# Mutating a Nanobody Against Ferrous Iron Transport Protein A

The target is ferrous iron transport protein A from Oscillospiraceae; the sequence shown may be one domain of it.

Target sequence: MSLISLNTLAVGEKAYVSKLGFGAKDRRRMQDIGLIDGTRVECLGKAISGDPAAYLIRGAVIALRSEDAAKIAVSKI

Starting nanobody (VHH) sequence: QVQLQESGGGLVQAGGSLRLSCTASGRTSSILSAGWFRQAPGKDREFVAAIISDVRITDNAGSVKGRFTISRDNAKNTVYLQMNSLKPEDTAVYYCAANTNWRTLRSNEYDYWGQGTQVTVSS

The predicted pose of the binder on its target:
């Protein structure tokens, strides 16, 4: 089992959230939207440049910049 | 920041169509997603539709699916809401909103909001 950064998850791939690399304030905001340990995420699409990307998290869609997604450690399914 | 200006609202008969426009100015390259919300008198503001333009992903509330289409003209920094088959229950003030930070598309707490445009659908 190895952790990868969420921004490297390819379109259509799924993963489980393992660790957030944000400071306390941003970590709380991410957790409030459901990015907590064990939450399943799916990459729904990426801009042509690779930045930003769209993710499905507990039925909600969110756009993340690559720099923010990179702070989220996930375990690919 | 980002400033948003809605236009295109008005009075229309049931079954008719309107196209709302939302033009962004300021630091528009920082926008991740944009959306439309509406608020009828005495009701909470509700999500209508949102778009992540760079990824070509849209999301529509179930009550407007098949009738409303959100789109974006990147060259004009303008997001549109094409509203077809309008019903009296679509009567509301429609607000454009934009996120420059990570929020869900259906979040009620977008970073920037327009002042709203009235849509009135008569029977």
């Amino acid at each position: 089992m190895s952790l990868i950064s969420l921004n490297t998850l390819a379109v259509g791939e799924k993963a489980y959230v393992s660790k957030l690399g944000f400071g306390a304030k941003d970590r709380r905001r991410m957790q409030d939207i459901g990015l907590i340990d064990g939450t399943r995420v799916e990459c729904l699409g990426k801009a042509i440049s690779g930045d930003p990307a769209a993710y499905l998290i507990r039925g909600a869609v969110i756009a993340l910049r690559s720099e923010d997604a990179a702070k989220i450690a996930v375990s690919k399914i | 920041q980002v400033q948003l200006q809605e236009s295109g609202g008005g009075l229309v008969q049931a079954g008719g169509s309107l196209r709302l426009s939302c033009t962004a100015s300021g630091r528009t390259s920082s926008i991740l997603s944009a959306g439309w919300f509406r608020q009828a008198p005495g009701k909470d503001r509700e999500f209508v539709a949102a778009i992540i333009s760079d990824v070509r992903i849209t999301d529509n509330a179930g009550s407007v699916k098949g009738r409303f289409t959100i789109s974006r003209d990147n060259a004009k920094n303008t997001v549109y809401l094409q509203m077809n088959s309008l019903k009296p229950e679509d009567t509301a003030v429609y607000y454009c909103a934009a996120n420059t930070n990570w929020r869900t598309l259906r979040s009620n707490e977008y970073d920037y909001w327009g002042q709203g445009t009235q849509v009135t659908v008569s029977s």

Every structure, and every statement about stronger or weaker binding, comes from computer prediction and not from a laboratory measurement. Residues are numbered sequentially along each chain.

## 1. I52->L/I57->V

Predicted status of I52->L/I57->V: affinity greatly diminished versus the running best, which was then the starting design. Both binder residues lie in CDR2. I52 packed on the target's A63, and I57 on L44 and A54. With both mutations, the model no longer gave a reliable placement on the target, so no new contacts can be read. Both replacements are greasy, so lost hydrophobicity is an unlikely cause; the shape of the side chains may matter here, but the pair doesn't show which change did the harm.

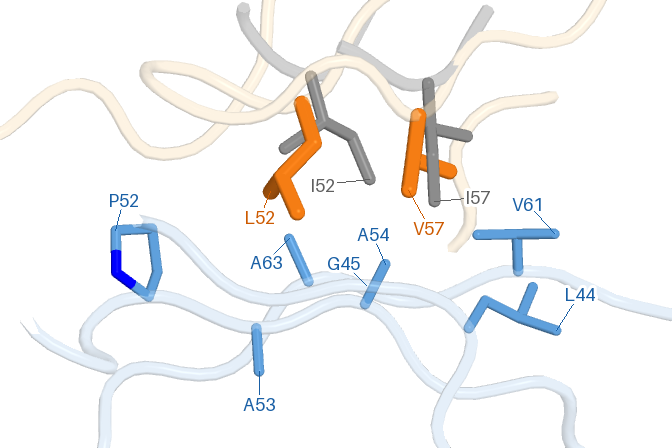
Close-up of I52->L/I57->V, with the old side chains gray, the new ones orange and target residues including L44, A54 and A63 blue. The close-ups each come from a single predicted structure, whose polar contacts are dashed; the text counts only contacts that most of the models share.

## 2. T100->D/T104->L

If the binder underwent T100->D/T104->L, its complex with the target was predicted to form less readily than that of the running best. Both positions are in CDR3. The backbone of residue 100 hydrogen-bonded to the target's R65 before and after, so that link survived the new side chain. At 104, threonine had packed on I33 and A60, whereas leucine kept only I33. The bulkier leucine probably fitted less well beside the small A60, though the effect of D100 can't be separated from it.

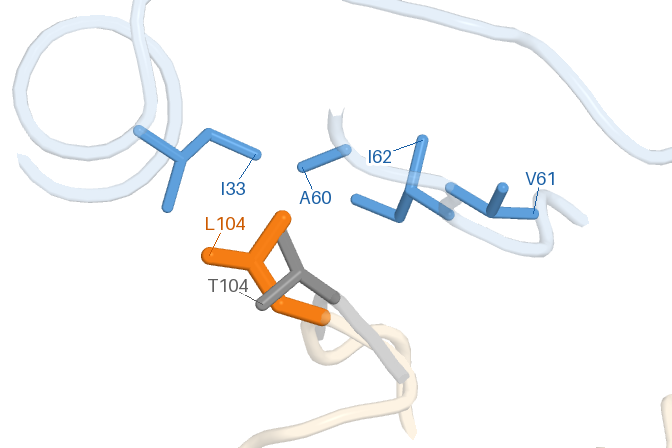
Close-up of T104->L near target residues I33, A60, V61 and I62.

## 3. I57->V/R103->I

I57->V/R103->I was flagged as probably tighter than the running best, by prediction. In CDR2, V57 kept the packing of I57 on the target's L44 and A54. In CDR3, R103 had sat close to the target's R29, two positive charges together; I103 instead made light contact with V61, I62 and A63. Removing that repulsion is a likely reason for the gain, although the two mutations were not tested apart. Both were carried forward.

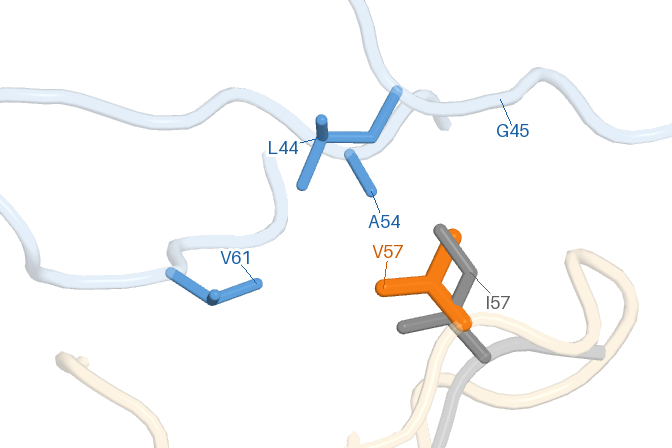
Close-up of I57->V beside target residues L44, G45, A54 and V61.

## 4. V57->D/N101->Q

The binder with V57->D/N101->Q was predicted to be a far weaker hit than the running best. V57 had packed on L44 and A54, while N101, in CDR3, lightly touched the target's R29 and R65. The model found no dependable placement for the variant. An aspartate at 57 would put a negative charge against a greasy patch, which probably contributed. What glutamine did at 101 remains unknown.

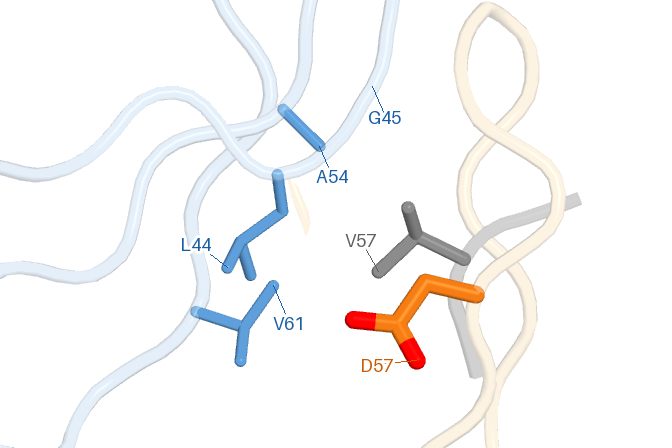
Close-up of V57->D, laid onto the earlier design's pose, near target residues L44, G45, A54 and V61.

## 5. D54->S/I103->R

D54->S/I103->R was scored by prediction. Verdict: a large loss. Position 54, in CDR2, grazed the target's A47 with either side chain. At 103, the isoleucine's light contacts with V61, I62 and A63 gave way to an arginine close to R29, again setting like charges together. Elsewhere on the binder, L32 lost its packing on A63 and V55 its packing on P52. The returning charge clash is the likelier cause, but D54->S came with it.

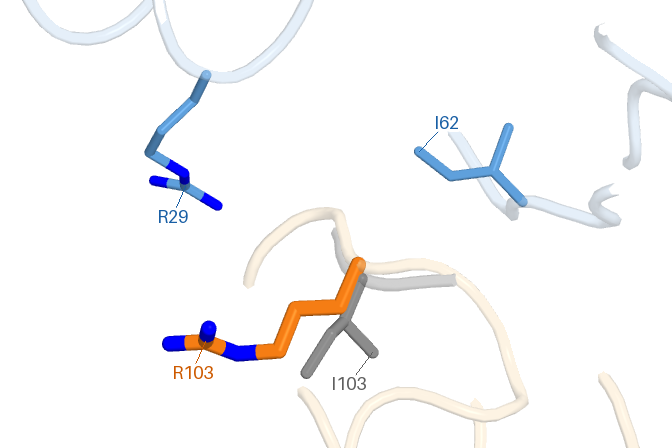
Close-up of I103->R near target residues R29 and I62.

## 6. D54->S/I103->K

It was binding to the target that was assessed for the D54->S/I103->K variant, and it was predicted to bind less strongly than the running best. Serine 54 touched A47 and P52 lightly. Lysine 103 kept the slight contacts with V61, I62 and A63 but also reached R29. The same packing was lost as in the previous trial: L32 on A63 and V55 on P52. A positive charge near R29 again looks unfavorable, though serine 54 was shared by both variants and may have played a part.

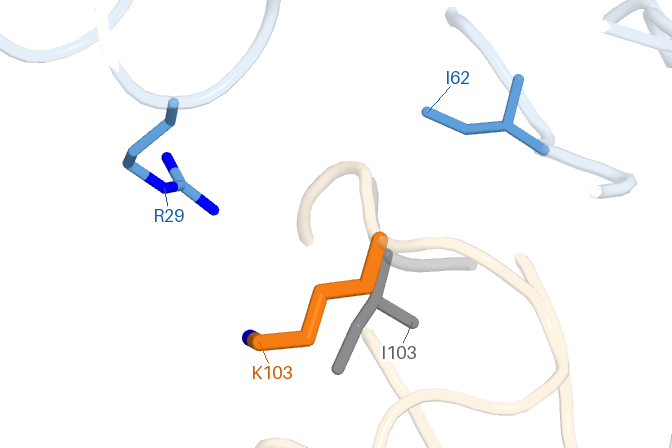
Close-up of I103->K near target residues R29 and I62.

## 7. L32->I/T104->S

Predicted status of L32->I/T104->S: affinity much diminished versus the running best. In CDR1, I32 packed on the target's P52, A63 and R65, just as L32 had. The visible change was at 104, where threonine's packing on I33 and A60 shrank to light contact between serine and A60, V61 and I62. W102 also lost its packing on I62. Serine lacks threonine's methyl group, which may explain the thinner contact, but I32 can't be cleared of blame.

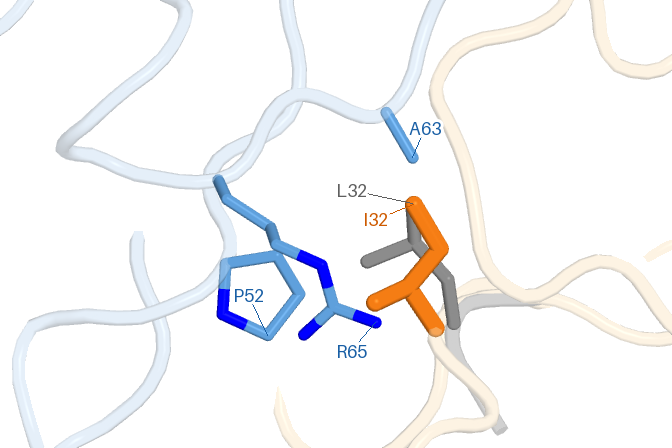
Close-up of L32->I against target residues P52, A63 and R65.

## 8. T100->S/N101->P

If the binder underwent T100->S/N101->P, its complex with the target was predicted to form far less readily than that of the running best. The backbone hydrogen bond from residue 100 to R65 disappeared, and S100 made no steady contact with the target. At 101, proline touched only R29, where asparagine had touched R29 and R65. Proline restricts the backbone, so it may have disturbed its neighbor's hydrogen bond; the pairing leaves this unproven.

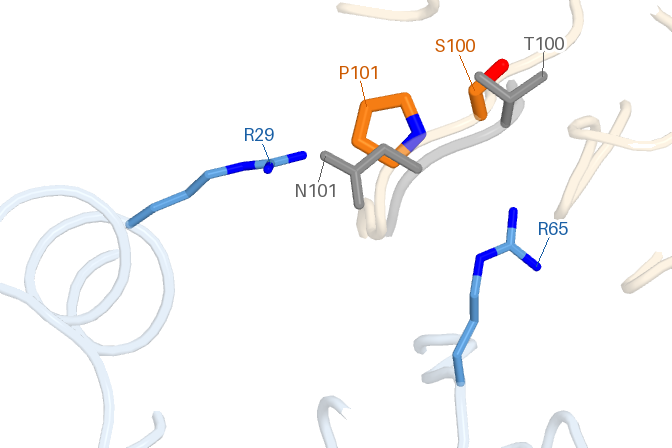
Close-up of T100->S/N101->P near target residues R29 and R65.

## 9. S30->D/L32->F/I52->T

S30->D/L32->F/I52->T was flagged as probably much looser than the running best, by prediction. In CDR1, the backbone of S30 had hydrogen-bonded to R65, and L32 had packed on P52, A63 and R65. In CDR2, I52 had packed on A54 and A63. The variant had no trustworthy modelled placement. Threonine is more polar than isoleucine and so probably suits the alanines less well, but three simultaneous mutations allow no firm assignment.

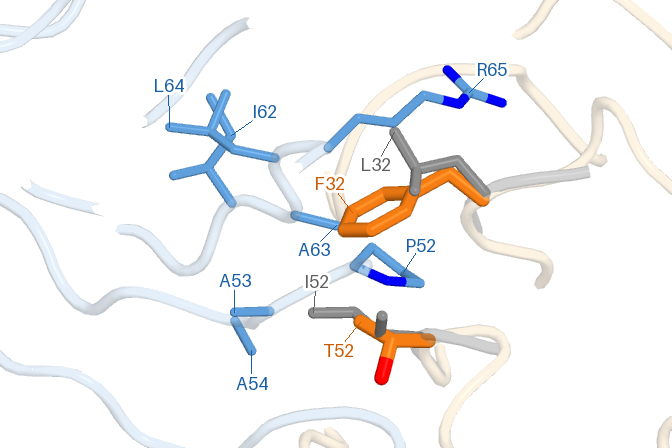
Close-up of L32->F/I52->T, laid onto the earlier design's pose, near target residues including P52, A54, A63 and R65.

## 10. D54->N/L105->N

The binder with D54->N/L105->N was predicted to be a far weaker hit than the running best. N54 made only light contact, with A47 and I48. L105, in CDR3, had packed on the target's V61 and paired with it backbone to backbone; N105 had no steady contact. The hydrogen bonds from T100 to R65 and from W102 to R29 also went, as did T104's packing on I33. New packing on V61 by I52 and D59, and a backbone pairing of W102 with A63, did not compensate. Polar asparagine is probably a poor partner for greasy V61.

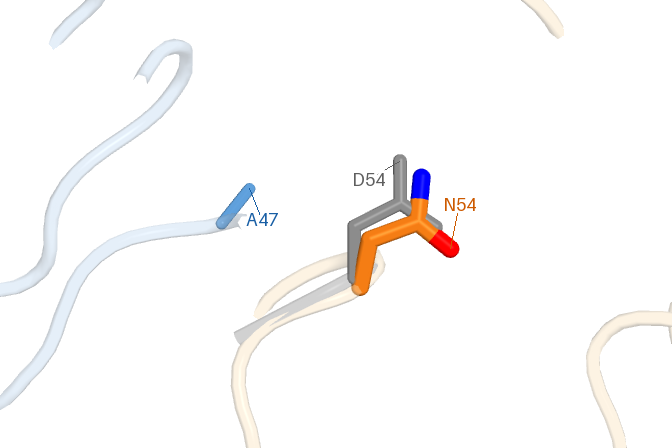
Close-up of D54->N near target residue A47.

## 11. L32->I/I103->V

L32->I/I103->V was scored by prediction. Verdict: loss. I32 again kept the packing on P52, A63 and R65. V103 still lightly touched V61, I62 and A63, and now R29 too, while W102 gained packing on the target's D26. Nothing in these contacts accounts for the result. Both replacements were hydrophobic, so greasiness alone does not guarantee an equal substitute.

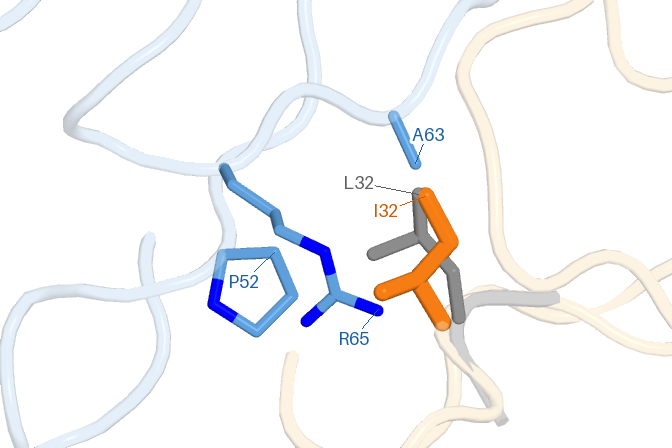
Close-up of L32->I against target residues P52, A63 and R65.

## 12. S53->G/I103->Y

It was binding to the target that was assessed for the S53->G/I103->Y variant, and it was predicted to bind far less strongly than the running best. S53, in CDR2, had only grazed P52, and I103 had lightly touched V61, I62 and A63. No reliable placement emerged for the variant. Tyrosine is much larger than isoleucine and may not fit at 103; glycine's added flexibility at 53 is another possible cause.

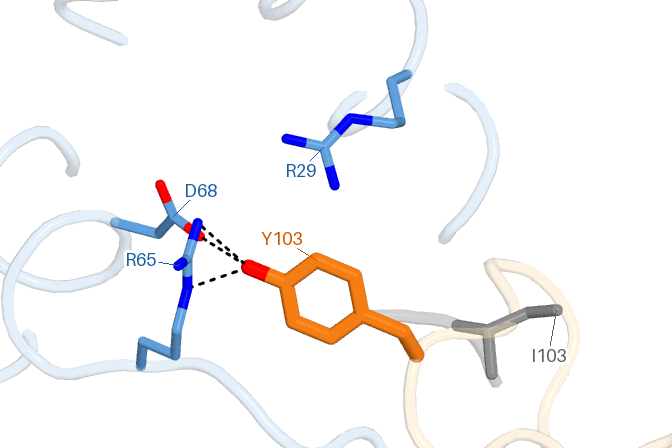
Close-up of I103->Y near target residues R29, R65 and D68.

## 13. V55->L/I103->F

Predicted status of V55->L/I103->F: affinity greatly diminished versus the running best. V55, in CDR2, had packed on the target's G45, K46, A47 and P52. The model could not place this variant dependably either. Both new side chains are hydrophobic but larger than the old ones, so crowding is a plausible reason, at one position or both.

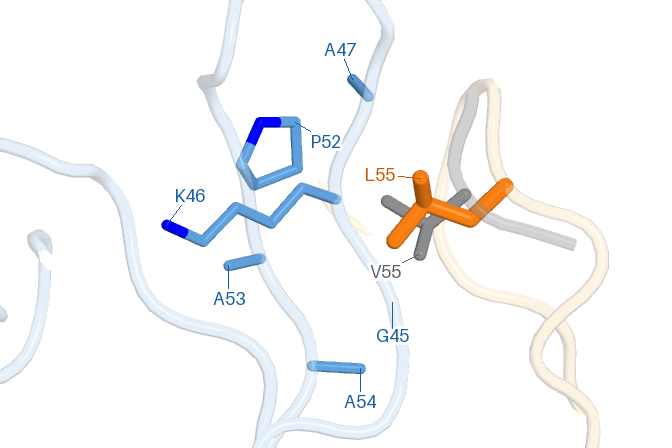
Close-up of V55->L near target residues including G45, K46, A47 and P52.

## 14. L32->V/W102->Q

If the binder underwent L32->V/W102->Q, its complex with the target was predicted to form far less readily than that of the running best. W102 had packed on R29, M30, I33, I62 and L64, and its backbone had hydrogen-bonded to R29. The model gave no dependable position for the variant. Glutamine is polar and has no aromatic ring, so it probably could not replace tryptophan's broad packing; the shorter valine at 32 may have added to the loss.

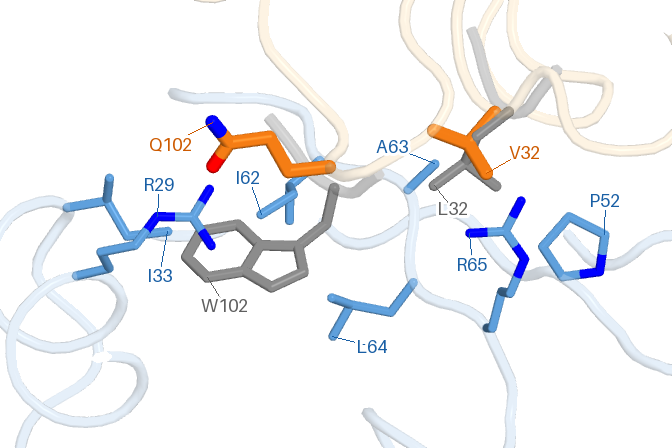
Close-up of L32->V/W102->Q, laid onto the earlier design's pose, near target residues including R29, I33, P52 and L64.

## 15. V55->W/N101->W

V55->W/N101->W was flagged as probably much looser than the running best, by prediction. V55 had packed on G45, K46, A47 and P52, and N101 had lightly touched R29 and R65. With two tryptophans, the variant had no reliable modelled placement. So much added bulk was probably hard to accommodate, but the result doesn't say at which position.

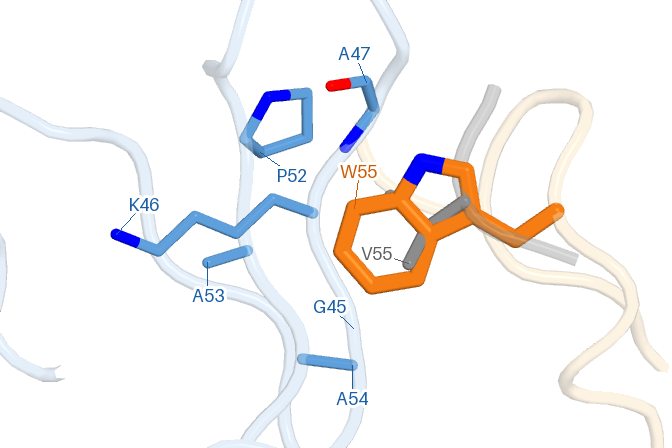
Close-up of V55->W near target residues including G45, K46, A47 and P52.

## 16. V55->T/N101->D

The binder with V55->T/N101->D was predicted to be a stronger hit than the running best. T55 kept the packing on K46, A47 and P52 but gave up G45. D101 replaced a light touch with a salt bridge to the target's R29, although it also sat close to D68, a like charge. The new salt bridge is the likelier source of the gain, though the pair was not separated. Both mutations were carried forward.

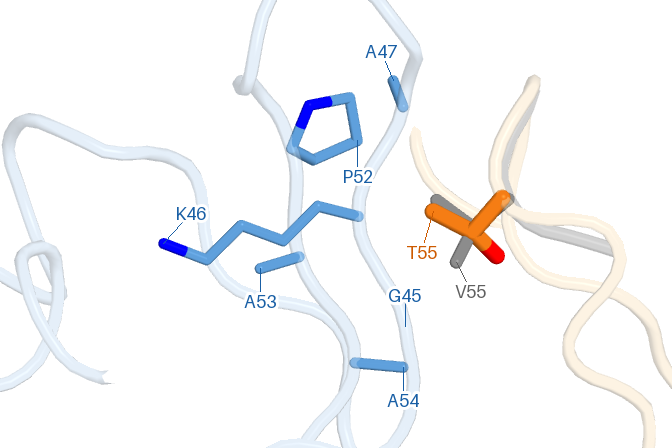
Close-up of V55->T near target residues including G45, K46, A47 and P52.

## 17. S33->A/T100->V/W102->F

S33->A/T100->V/W102->F was scored by prediction. Verdict: gain. A33, in CDR1, lightly touched A63, where S33 had no steady contact. V100 kept the backbone hydrogen bond to R65. F102 still packed on R29, M30, I33 and L64 but lost I62 and the backbone hydrogen bond to R29. T104 lost its packing on I33 and A60. In return, L32 packed on L64, I52 on P52, and I103 paired backbone to backbone with A63. Phenylalanine, still aromatic, probably preserved the essential packing at 102. All three mutations were carried forward.

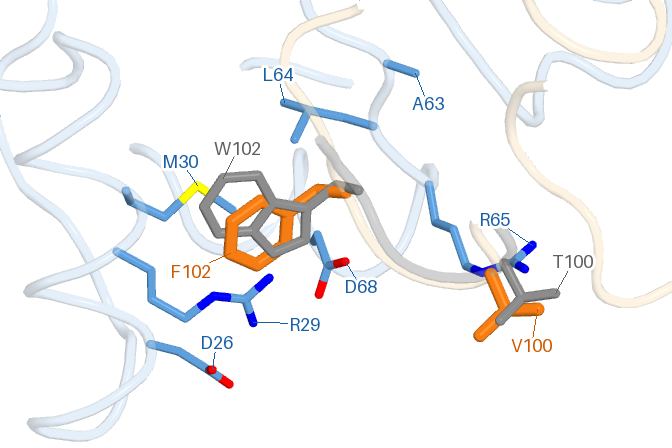
Close-up of T100->V/W102->F near target residues including R29, M30, L64 and R65.

## The final design

The last variant is the overall best, predicted to bind far more strongly than the starting design. It carries S33->A, V55->T, I57->V, T100->V, N101->D, W102->F and R103->I.

Final nanobody sequence: QVQLQESGGGLVQAGGSLRLSCTASGRTSSILAAGWFRQAPGKDREFVAAIISDTRVTDNAGSVKGRFTISRDNAKNTVYLQMNSLKPEDTAVYYCAANVDFITLRSNEYDYWGQGTQVTVSS

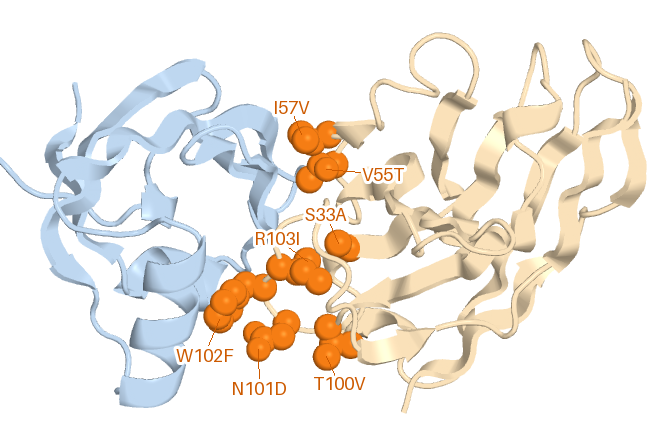
The whole final complex, with the target pale blue, the binder pale orange and the side chains that differ from the start shown as orange spheres.

## What this target wants from a binder

The predictions favor a mostly hydrophobic binder surface with one well-placed negative charge. In CDR1 and CDR2, L32, I52 and V57 cover the target's P52, A54, A63 and L44. Every replacement tried at 32 or 52 came in a losing combination, so leucine and isoleucine are the safer choices there. At 57, valine appeared in both a losing and a winning pair, while aspartate appeared only in a loss. At 55, valine and threonine were both workable; leucine and tryptophan appeared only in losses.

In CDR3, the target's R29 is the main guide. The predictions favor aspartate at 101, where it forms a salt bridge, and disfavor arginine or lysine at 103. Isoleucine is the best supported choice at 103, since valine, phenylalanine and tyrosine also accompanied losses. Position 102 favors a large aromatic side chain: tryptophan and phenylalanine both served, whereas glutamine came with a large loss. Leucine at 105 is worth keeping for its packing on V61, and threonine at 104 was never improved upon.

The backbone hydrogen bonds to R65 from positions 30 and 100 also deserve protection. Threonine, aspartate and valine at 100 all kept theirs, but it vanished when serine 100 was paired with proline 101.

Because the mutations were always made in combination, these are preferences and not proven single effects. Even conservative swaps could coincide with a large predicted loss, so contacts alone are an incomplete guide.